Interviewer: The target is polypyrimidine tract binding protein 3, with this sequence: MSSAHLSTVDGPERLCVSGCAQHIPSQVLHLRQLPVDVSEQELLALALPFGRVTKLITVRTKHQAFLEMASEEAAVTMVNFYASAPPTVRNQPVFIQYSTHRELKTDNMNNQDI

The starting minibinder is: SSSSSSSEFEAKVLKKARKNFKEAIKDMSNKEADTFLELVEQAGAHPKLAEILRELVEEKKASQ

A model of the two together, with the target as the first chain:
């Protein structure tokens, strides 16, 4: 039963600039404030309760990662759950939000990158 | 009650999480499953998620 879309009773609190895109649901999530040496297992531990992860890209020099869930529903569930229960990695708070990307594309053909 | 919508959301998440965890550990070795359980417990996301995974890992080992 898909009855209640929640997205909105609040109305527009502010003008929509690039920051506002972070409230628009997407299957790609942006994780910030990650440890430099974060492992894939640590990132997967955060996401797996909510569904399969289809792509994971880490940007270690920026302490960030992008994580694509198999469905938008899974990503929305993950964001909503962590909004009330902020996650940590190695006792460091991690920020999770929707990405402006709608899908992750790897331009490295024939690479083993994830 | 006013908290029922929050409780219903949590229950839905936990039910789906059990299914997802079971799939994930199905292909893991026992060591990999133990490491994953530790990560989930230490992440501090939710104690009920960690409890569900612990039950599944123990069940997996017992069935071998």
């Amino acid at each position: 039963m898909s009855s209640a879309h929640l997205s909105t009773v609040d109305g527009p609190e502010r003008l929509c600039v690039s920051g506002c895109a972070q409230h628009i649901p997407s299957q790609v999530l942006h994780l910030r404030q990650l440890p430099v040496d974060v492992s894939e297992q640590e990132l997967l531990a955060l996401a797996l309760p909510f569904g399969r992860v289809t792509k994971l890209i880490t940007v270690r020099t920026k302490h960030q990662a992008f994580l694509e869930m198999a469905s938008e529903e899974a990503a929305v569930t993950m964001v909503n759950f962590y909004a009330s229960a902020p996650p940590t990695v190695r006792n460091q708070p991690v920020f999770i939000q929707y990405s402006t990307h709608r899908e992750l594309k790897t331009d490295n053909m024939n690479n083993q990158d994830i | 009650s006013s908290s029922s919508s929050s409780s219903e959301f949590e229950a839905k998440v936990l039910k789906k999480a059990r299914k997802n965890f079971k799939e994930a550990i199905k292909d893991m070795s026992n060591k990999e499953a133990d490491t994953f359980l530790e990560l989930v417990e230490q992440a501090g996301a939710h104690p009920k998620l960690a409890e569900i995974l612990r039950e599944l890992v123990e069940e997996k080992k017992a069935s071998q």

Designer: Every structure and outcome here is computed, and none has experimental confirmation.

Interviewer: Phe9Ala/Lys12Tyr in the binder: keep or toss, going by predicted binding?

Designer: Either; it's about the same, so the starting design remains the parent. Phe9 lies against target Thr77, Asn80 and Phe81, which alanine no longer holds. Tyr12 only grazes target Glu73, while binder Ala17 gains a backbone hydrogen bond with target Pro49. Gains and losses may cancel.

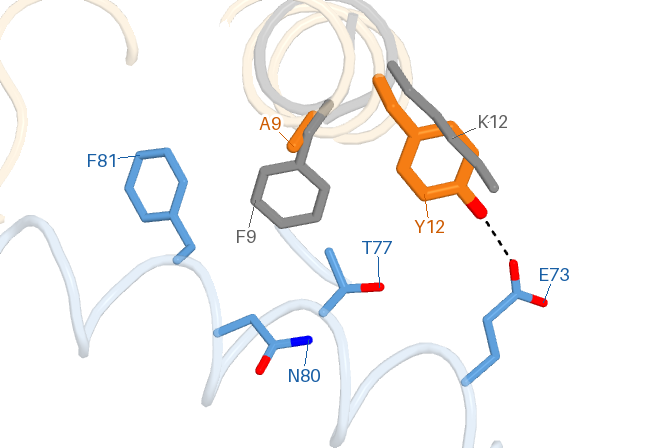
Phe9Ala/Lys12Tyr near target Glu73, Thr77, Asn80 and Phe81, with old side chains gray, new ones orange and target residues blue. These views use one predicted model apiece and draw its polar contacts as dashes; the discussion ignores those that don't recur across predictions.

Interviewer: Is predicted binding better after Lys12Tyr/Ala17Trp, or not?

Designer: Not. It's worse, and we drop it. Tyr12 hydrogen-bonds to target Glu73, and Trp17 extends alanine's contact with target Pro49 to Phe50 and Phe81. But binder Phe9 loses target Thr77, and binder Val13 loses target Phe50. The bulky tryptophan may be displacing its neighbors on the first helix.

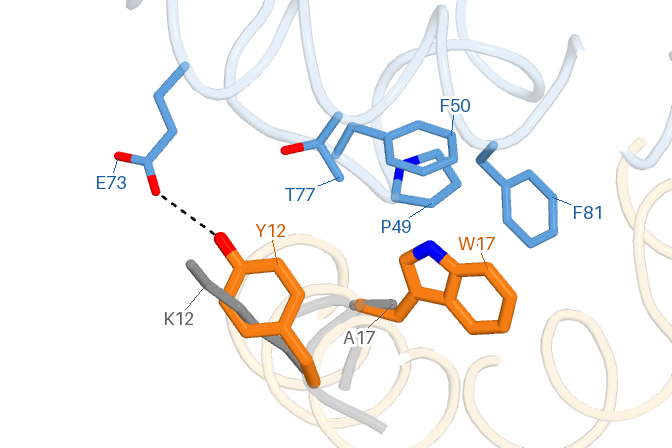
Lys12Tyr/Ala17Trp near target Pro49, Phe50, Glu73, Thr77 and Phe81.

Interviewer: What is the expected affinity change for Leu39Val?

Designer: None to speak of, so the parent stays. From the second helix, valine touches target Gln41 and Glu42 just as leucine does. A shorter aliphatic side chain apparently suffices.

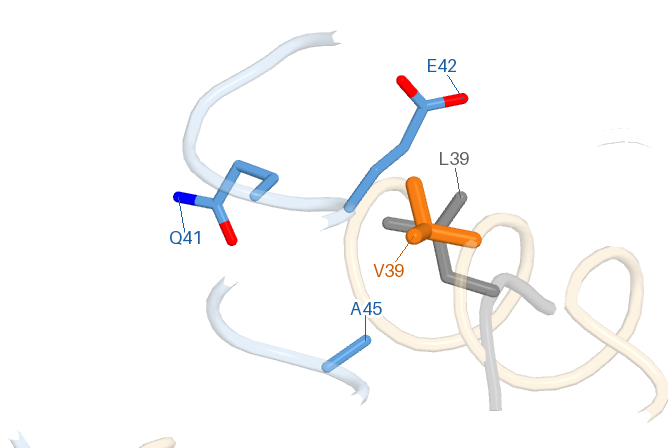
Leu39Val near target Gln41, Glu42 and Ala45.

Interviewer: Should I expect Ala43Leu/Leu49Phe to leave binding intact, or change it?

Designer: Expect a change for the better; this becomes the parent. Loop position 43 trades a backbone hydrogen bond to target Thr88 for leucine's contacts with target Glu42, Ala45 and Leu46. On the third helix, Phe49 retains leucine's partners, target Pro49 and Phe81, and adds Phe50. Both plausibly bury more nonpolar surface, though I can't divide the credit.

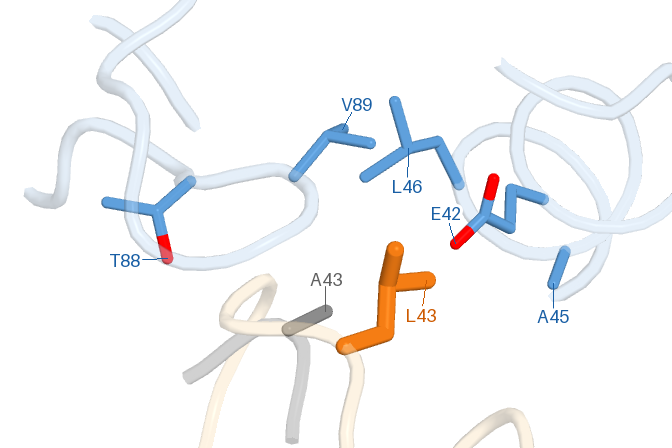
Ala43Leu near target Glu42, Ala45, Leu46, Thr88 and Val89.

Interviewer: Asn20Ile/His46Met: keep or toss?

Designer: Toss; predicted binding worsens. Asn20 hydrogen-bonds to the backbone of target Leu48 and Pro49. Isoleucine's side chain can't, and simply rests against Leu48 and Phe50. In the loop, Met46 abandons histidine's contact with target Phe81 for Leu46 and Pro49. Either substitution could be responsible.

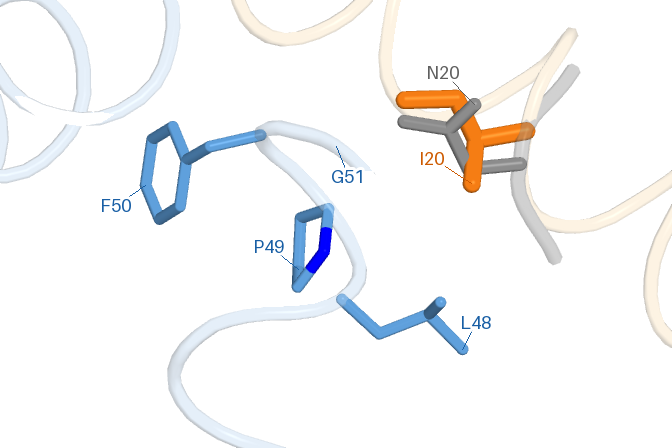
Asn20Ile near target Leu48, Pro49, Phe50 and Gly51.

Interviewer: Is modelled binding better after Ser5Ile/Ala24Tyr, or not?

Designer: Better, yes, and both carry forward. Ala24 hardly reaches target Leu48, whereas tyrosine lays its ring against it and hydrogen-bonds to target Gln41. Position 5 has no consistent target contact before or after. That suggests tyrosine contributes more, although it isn't tested alone.

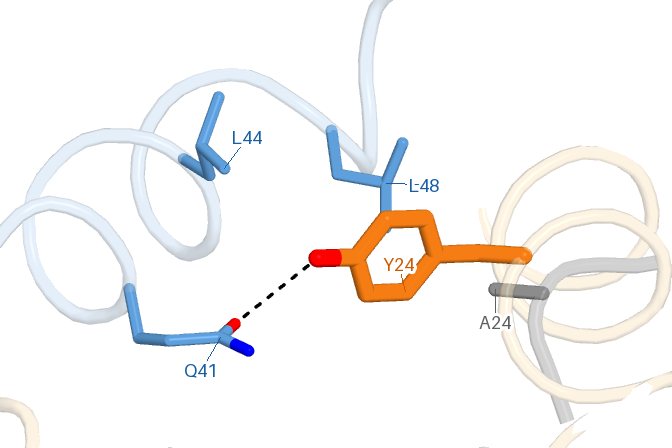
Ala24Tyr near target Gln41, Leu44 and Leu48.

Interviewer: What affinity change is expected for Leu39Tyr/Gly44Asn?

Designer: A large decrease, so the parent stands. Tyr39 keeps leucine's partners, target Gln41 and Glu42. Gly44's backbone hydrogen bond with target Thr88 disappears, and asparagine merely brushes Pro86, Pro87 and Thr88. Binder Asn20 also loses its bond to target Pro49. Glycine may permit a loop shape that other residues resist.

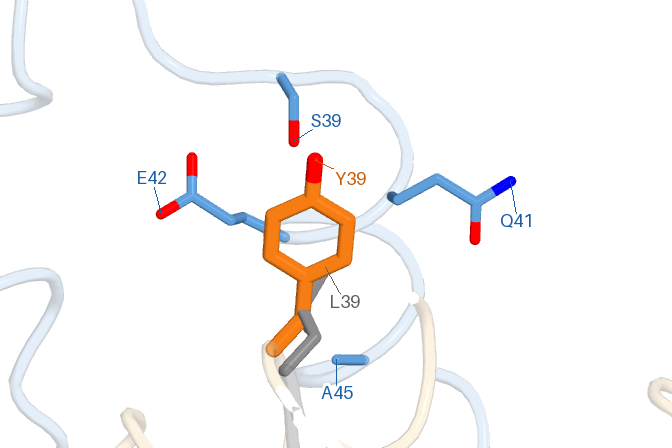
Leu39Tyr near target Ser39, Gln41, Glu42 and Ala45.

Interviewer: Should I expect Leu39Tyr/His46Trp to leave binding intact, or change it?

Designer: The prediction is a sharp change for the worse, so it's discarded. Tyr39 again meets target Gln41 and Glu42, and Trp46 meets target Phe81 as histidine does. Yet binder Gly44 again loses its bond to target Thr88, and binder Asn20 its bond to target Pro49. The shared tyrosine is a suspect, perhaps too bulky here, but neither candidate isolates it.

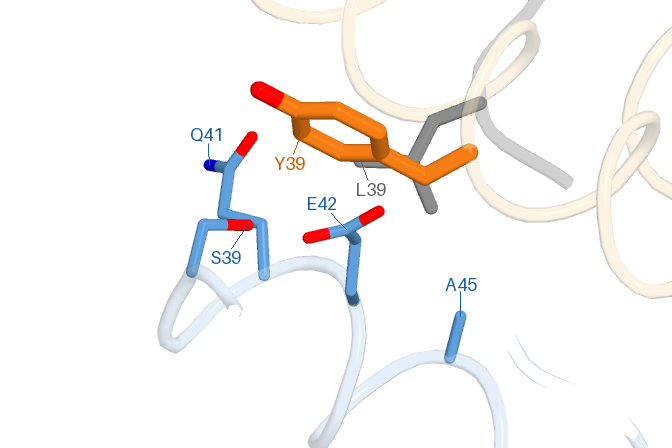
Leu39Tyr near target Ser39, Gln41, Glu42 and Ala45.

Interviewer: Tyr24Phe/Phe36Leu: keep or toss?

Designer: Toss; computed binding weakens. Phe24 still leans on target Leu48 but lacks the hydroxyl that bonds to target Gln41. On the second helix, Leu36 retains target Leu48 and gives up Ala45. Binder Asn20 also stops resting against target Leu48. These small losses may add up.

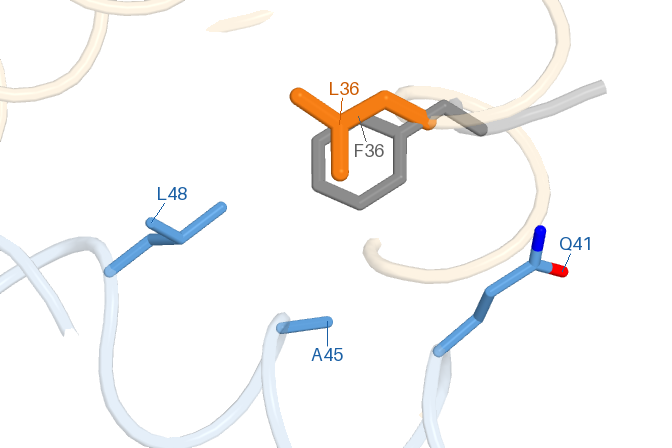
Phe36Leu near target Gln41, Ala45 and Leu48.

Interviewer: Is predicted binding better after Asn20Lys/Phe49Thr, or not?

Designer: Not. It's far worse, and we drop it. The candidate can't be placed reliably on the target, so its contacts are unknown. It removes both the asparagine that bonds to the target backbone and the ring that meets target Pro49, Phe50 and Phe81. A small, polar threonine probably covers that patch poorly.

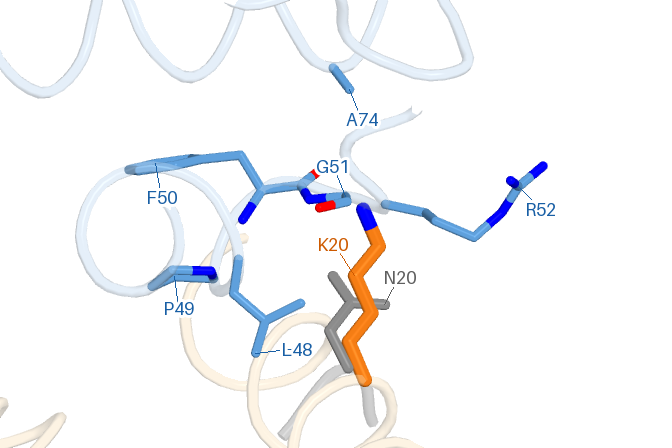
Asn20Lys, laid onto the parent's pose, near target Leu48, Pro49, Phe50, Gly51 and Arg52.

Interviewer: What is the expected affinity change for Tyr24Gln/Phe49Tyr?

Designer: A steep decrease, so the parent stays. Again, no trustworthy binding arrangement emerges. Glutamine removes the ring beside target Leu48, and Tyr49 brings a hydroxyl to the nonpolar patch around target Phe50 and Phe81. Burying an unpaired hydroxyl could be costly, but I can't separate the two effects.

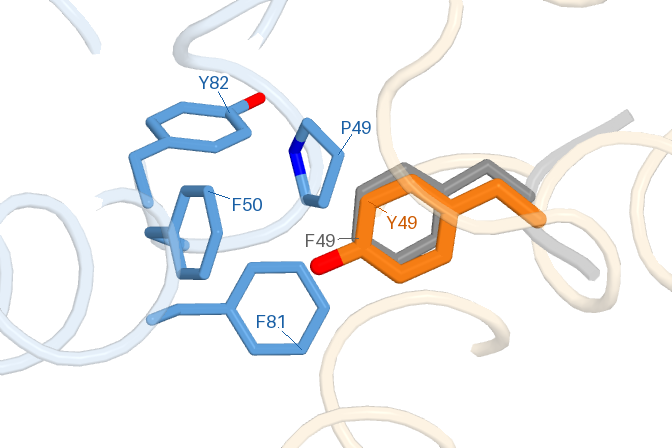
Phe49Tyr near target Pro49, Phe50, Phe81 and Tyr82.

Interviewer: Should I expect Phe21Tyr to leave binding intact, or change it?

Designer: Expect it to stay roughly intact, and the parent keeps its place. Phe21, on the first helix, touches target Leu48 and Pro49, while tyrosine holds only Leu48. This position seems to accommodate a hydroxyl without profiting from it.

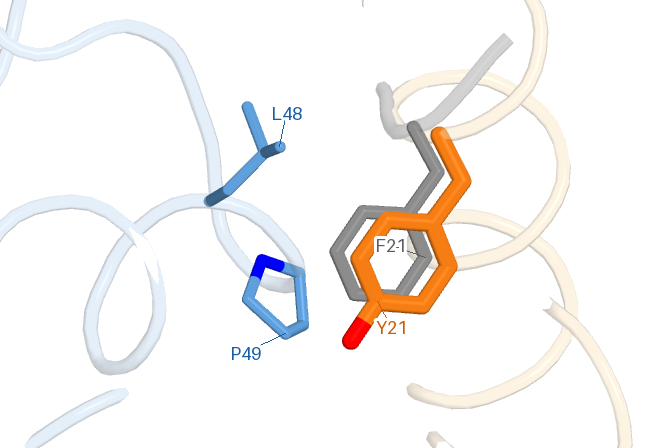
Phe21Tyr near target Leu48 and Pro49.

Interviewer: Ala45Ile in the binder: keep or toss?

Designer: Keep; predicted binding improves, and this is the new parent. Both residues touch target Tyr82 from the loop. Elsewhere, binder Ile5 gains target Ser84, while binder Leu43 loses target Leu46. The gain belongs to this substitution, though the contacts don't fully explain it. Isoleucine may cover the aromatic ring better or steady the loop.

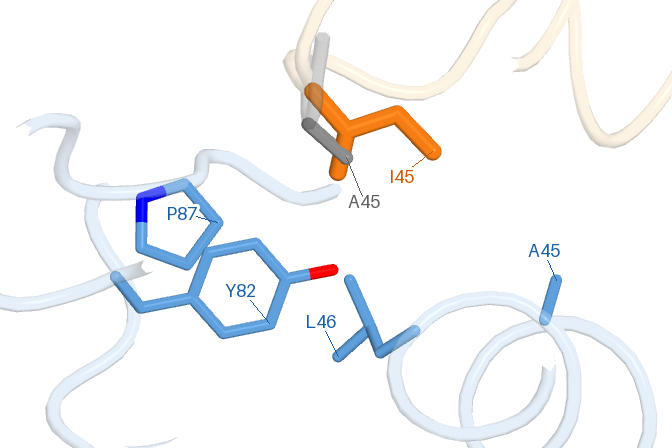
Binder Ala45Ile near target Ala45, Leu46, Tyr82 and Pro87.

Interviewer: Is modelled binding better after Lys16Arg/Phe36Leu, or not?

Designer: Not better; essentially unchanged, so neither is adopted. Lys16 only skims target Pro49 and Glu73, whereas arginine forms a salt bridge with Glu73. Leu36 again keeps target Leu48 without Ala45. Binder Tyr24 loses its hydrogen bond to target Gln41, and binder Asn20 its bond to target Leu48. The salt bridge may offset these losses, or be worth little.

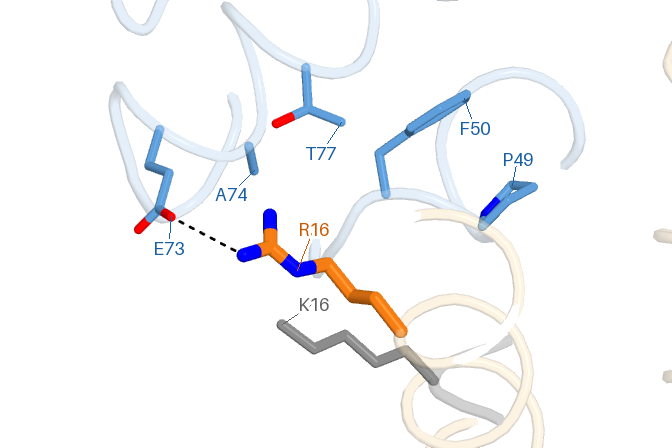
Lys16Arg near target Pro49, Phe50, Glu73, Ala74 and Thr77.

Interviewer: What affinity change is expected for Asn20Val/Phe36Leu?

Designer: Nothing appreciable, and the parent stays. Val20 touches target Leu48 and Gly51 without asparagine's hydrogen bonds, and Leu36 again gives up target Ala45. The bonds from binder Ala17 to target Pro49 and from binder Tyr24 to target Gln41 also go. Those bonds look dispensable here, and the contacts don't show what compensates.

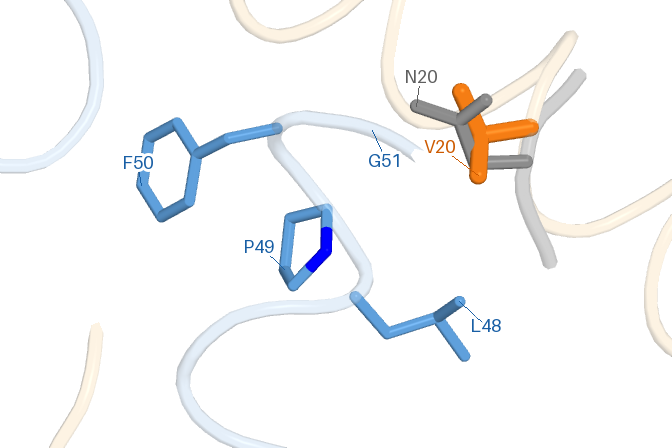
Asn20Val near target Leu48, Pro49, Phe50 and Gly51.

Interviewer: Should I expect Phe9Met/Asn20Gln to leave binding intact, or change it?

Designer: It's predicted to stay about intact, so we retain the parent. Met9 keeps target Phe81 and exchanges Thr77 for Asn80. Gln20 rests against target Leu48 and Gly51, without the bonds to their stretch of backbone. Both positions seem to accept other uncharged side chains.

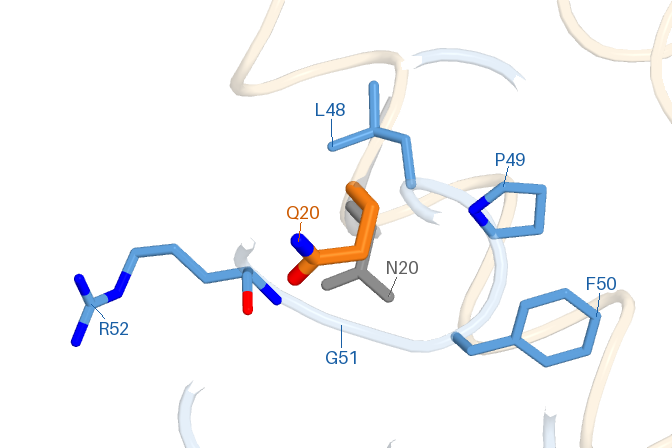
Asn20Gln near target Leu48, Pro49, Phe50, Gly51 and Arg52.

Interviewer: Leu43Lys: keep or toss?

Designer: Toss; predicted binding worsens greatly. Leucine nestles against target Glu42, Ala45 and Val89, while lysine only brushes Glu42 and the stretch from Thr88 to Asn91. Binder Gly44 loses its bond with target Thr88, and binder Phe36 loses target Leu48. Despite the nearby glutamate, this spot seems to favor nonpolar packing over a positive charge.

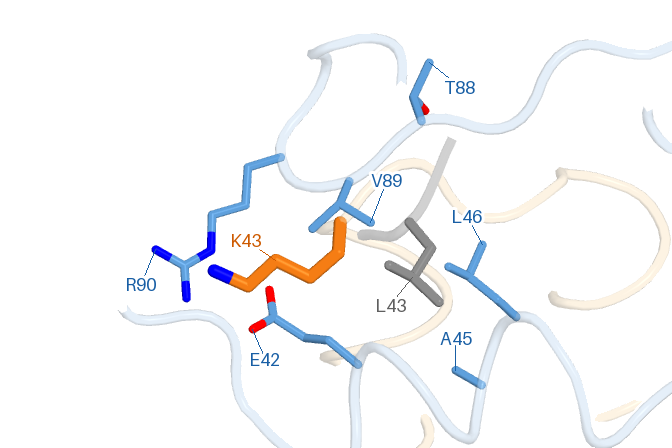
Leu43Lys near target Glu42, Ala45, Leu46, Thr88, Val89 and Arg90.

Interviewer: Is computed binding better after Asn20Gly/Phe21Met, or not?

Designer: Not. It's worse, and the parent stands. Met21 keeps phenylalanine's partners, target Leu48 and Pro49, but Gly20 loses the hydrogen bonds and scarcely reaches Leu48. Binder Ala17 loses its bond with target Pro49, and binder Ile5 leaves target Phe81 and Ser84. Glycine may loosen the first helix, though methionine could contribute.

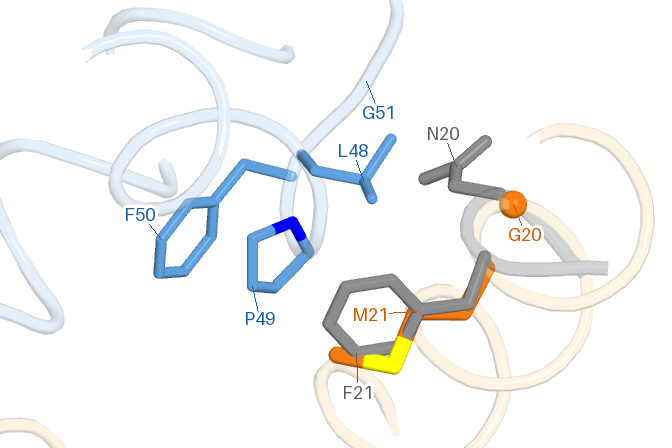
Asn20Gly/Phe21Met near target Leu48, Pro49, Phe50 and Gly51.

Interviewer: What is the expected affinity change for Ile5Phe/Gly44Leu?

Designer: A large decrease, so it isn't kept. Phe5 retains isoleucine's contacts with target Phe81 and Ser84 and adds Ala85. Leu44 loses glycine's backbone bond with target Thr88 and only grazes it. As with asparagine, I suspect a side chain at 44 disturbs the loop, although both come with a second substitution.

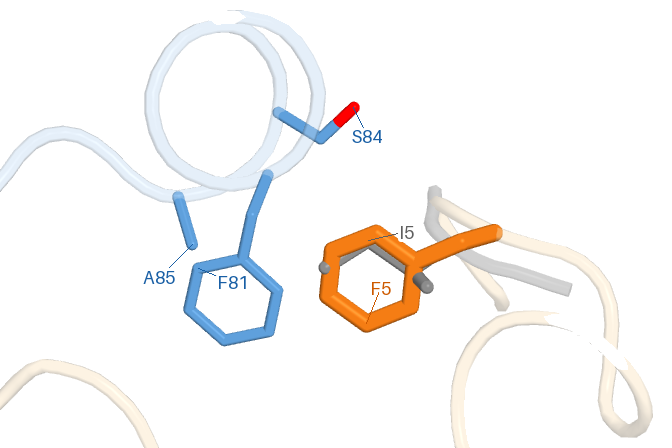
Ile5Phe near target Phe81, Ser84 and Ala85.

Interviewer: Which design comes out best overall?

Designer: The one carrying Ser5Ile/Ala24Tyr/Ala43Leu/Ala45Ile/Leu49Phe. Its interface is modelled with confidence, and it's predicted to bind far better than the start: SSSSISSEFEAKVLKKARKNFKEYIKDMSNKEADTFLELVEQLGIHPKFAEILRELVEEKKASQ

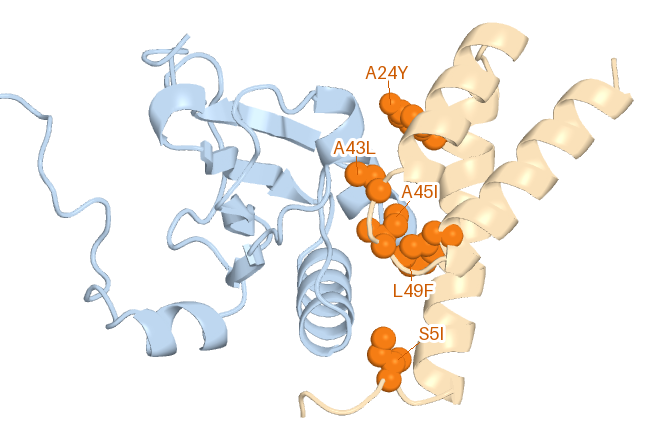
The final complex, with the target pale blue, the binder pale orange and side chains that differ from the start as orange spheres.

Interviewer: What does this target want from a binder?

Designer: The predictions favor nonpolar coverage of target Leu48, Pro49, Phe50 and Phe81. Binder Phe49 meets the last three, supported by Val13, Ala17 and His46. Aromatic rings at binder positions 21, 24 and 36 meet target Leu48, with tyrosine at 24 also reaching target Gln41. Binder Ile5 and Phe9 extend the coverage around target Phe81.

In the binder's loop, they favor aliphatic side chains at 43 and 45 with glycine between them. Gly44's backbone bond with target Thr88 is missing from every sharply worse candidate that can be placed reliably.

There is some latitude in the binder: methionine at 9, valine or glutamine at 20, tyrosine at 21, leucine at 36 and valine at 39 all appear in candidates with little predicted change.

The clearest thing to avoid is lysine at binder position 43. On evidence from paired substitutions, the predictions also disfavor replacing Gly44 or His46, hydroxyl-bearing residues at 49, tyrosine at 39, tryptophan at 17, and glycine, lysine or isoleucine at 20.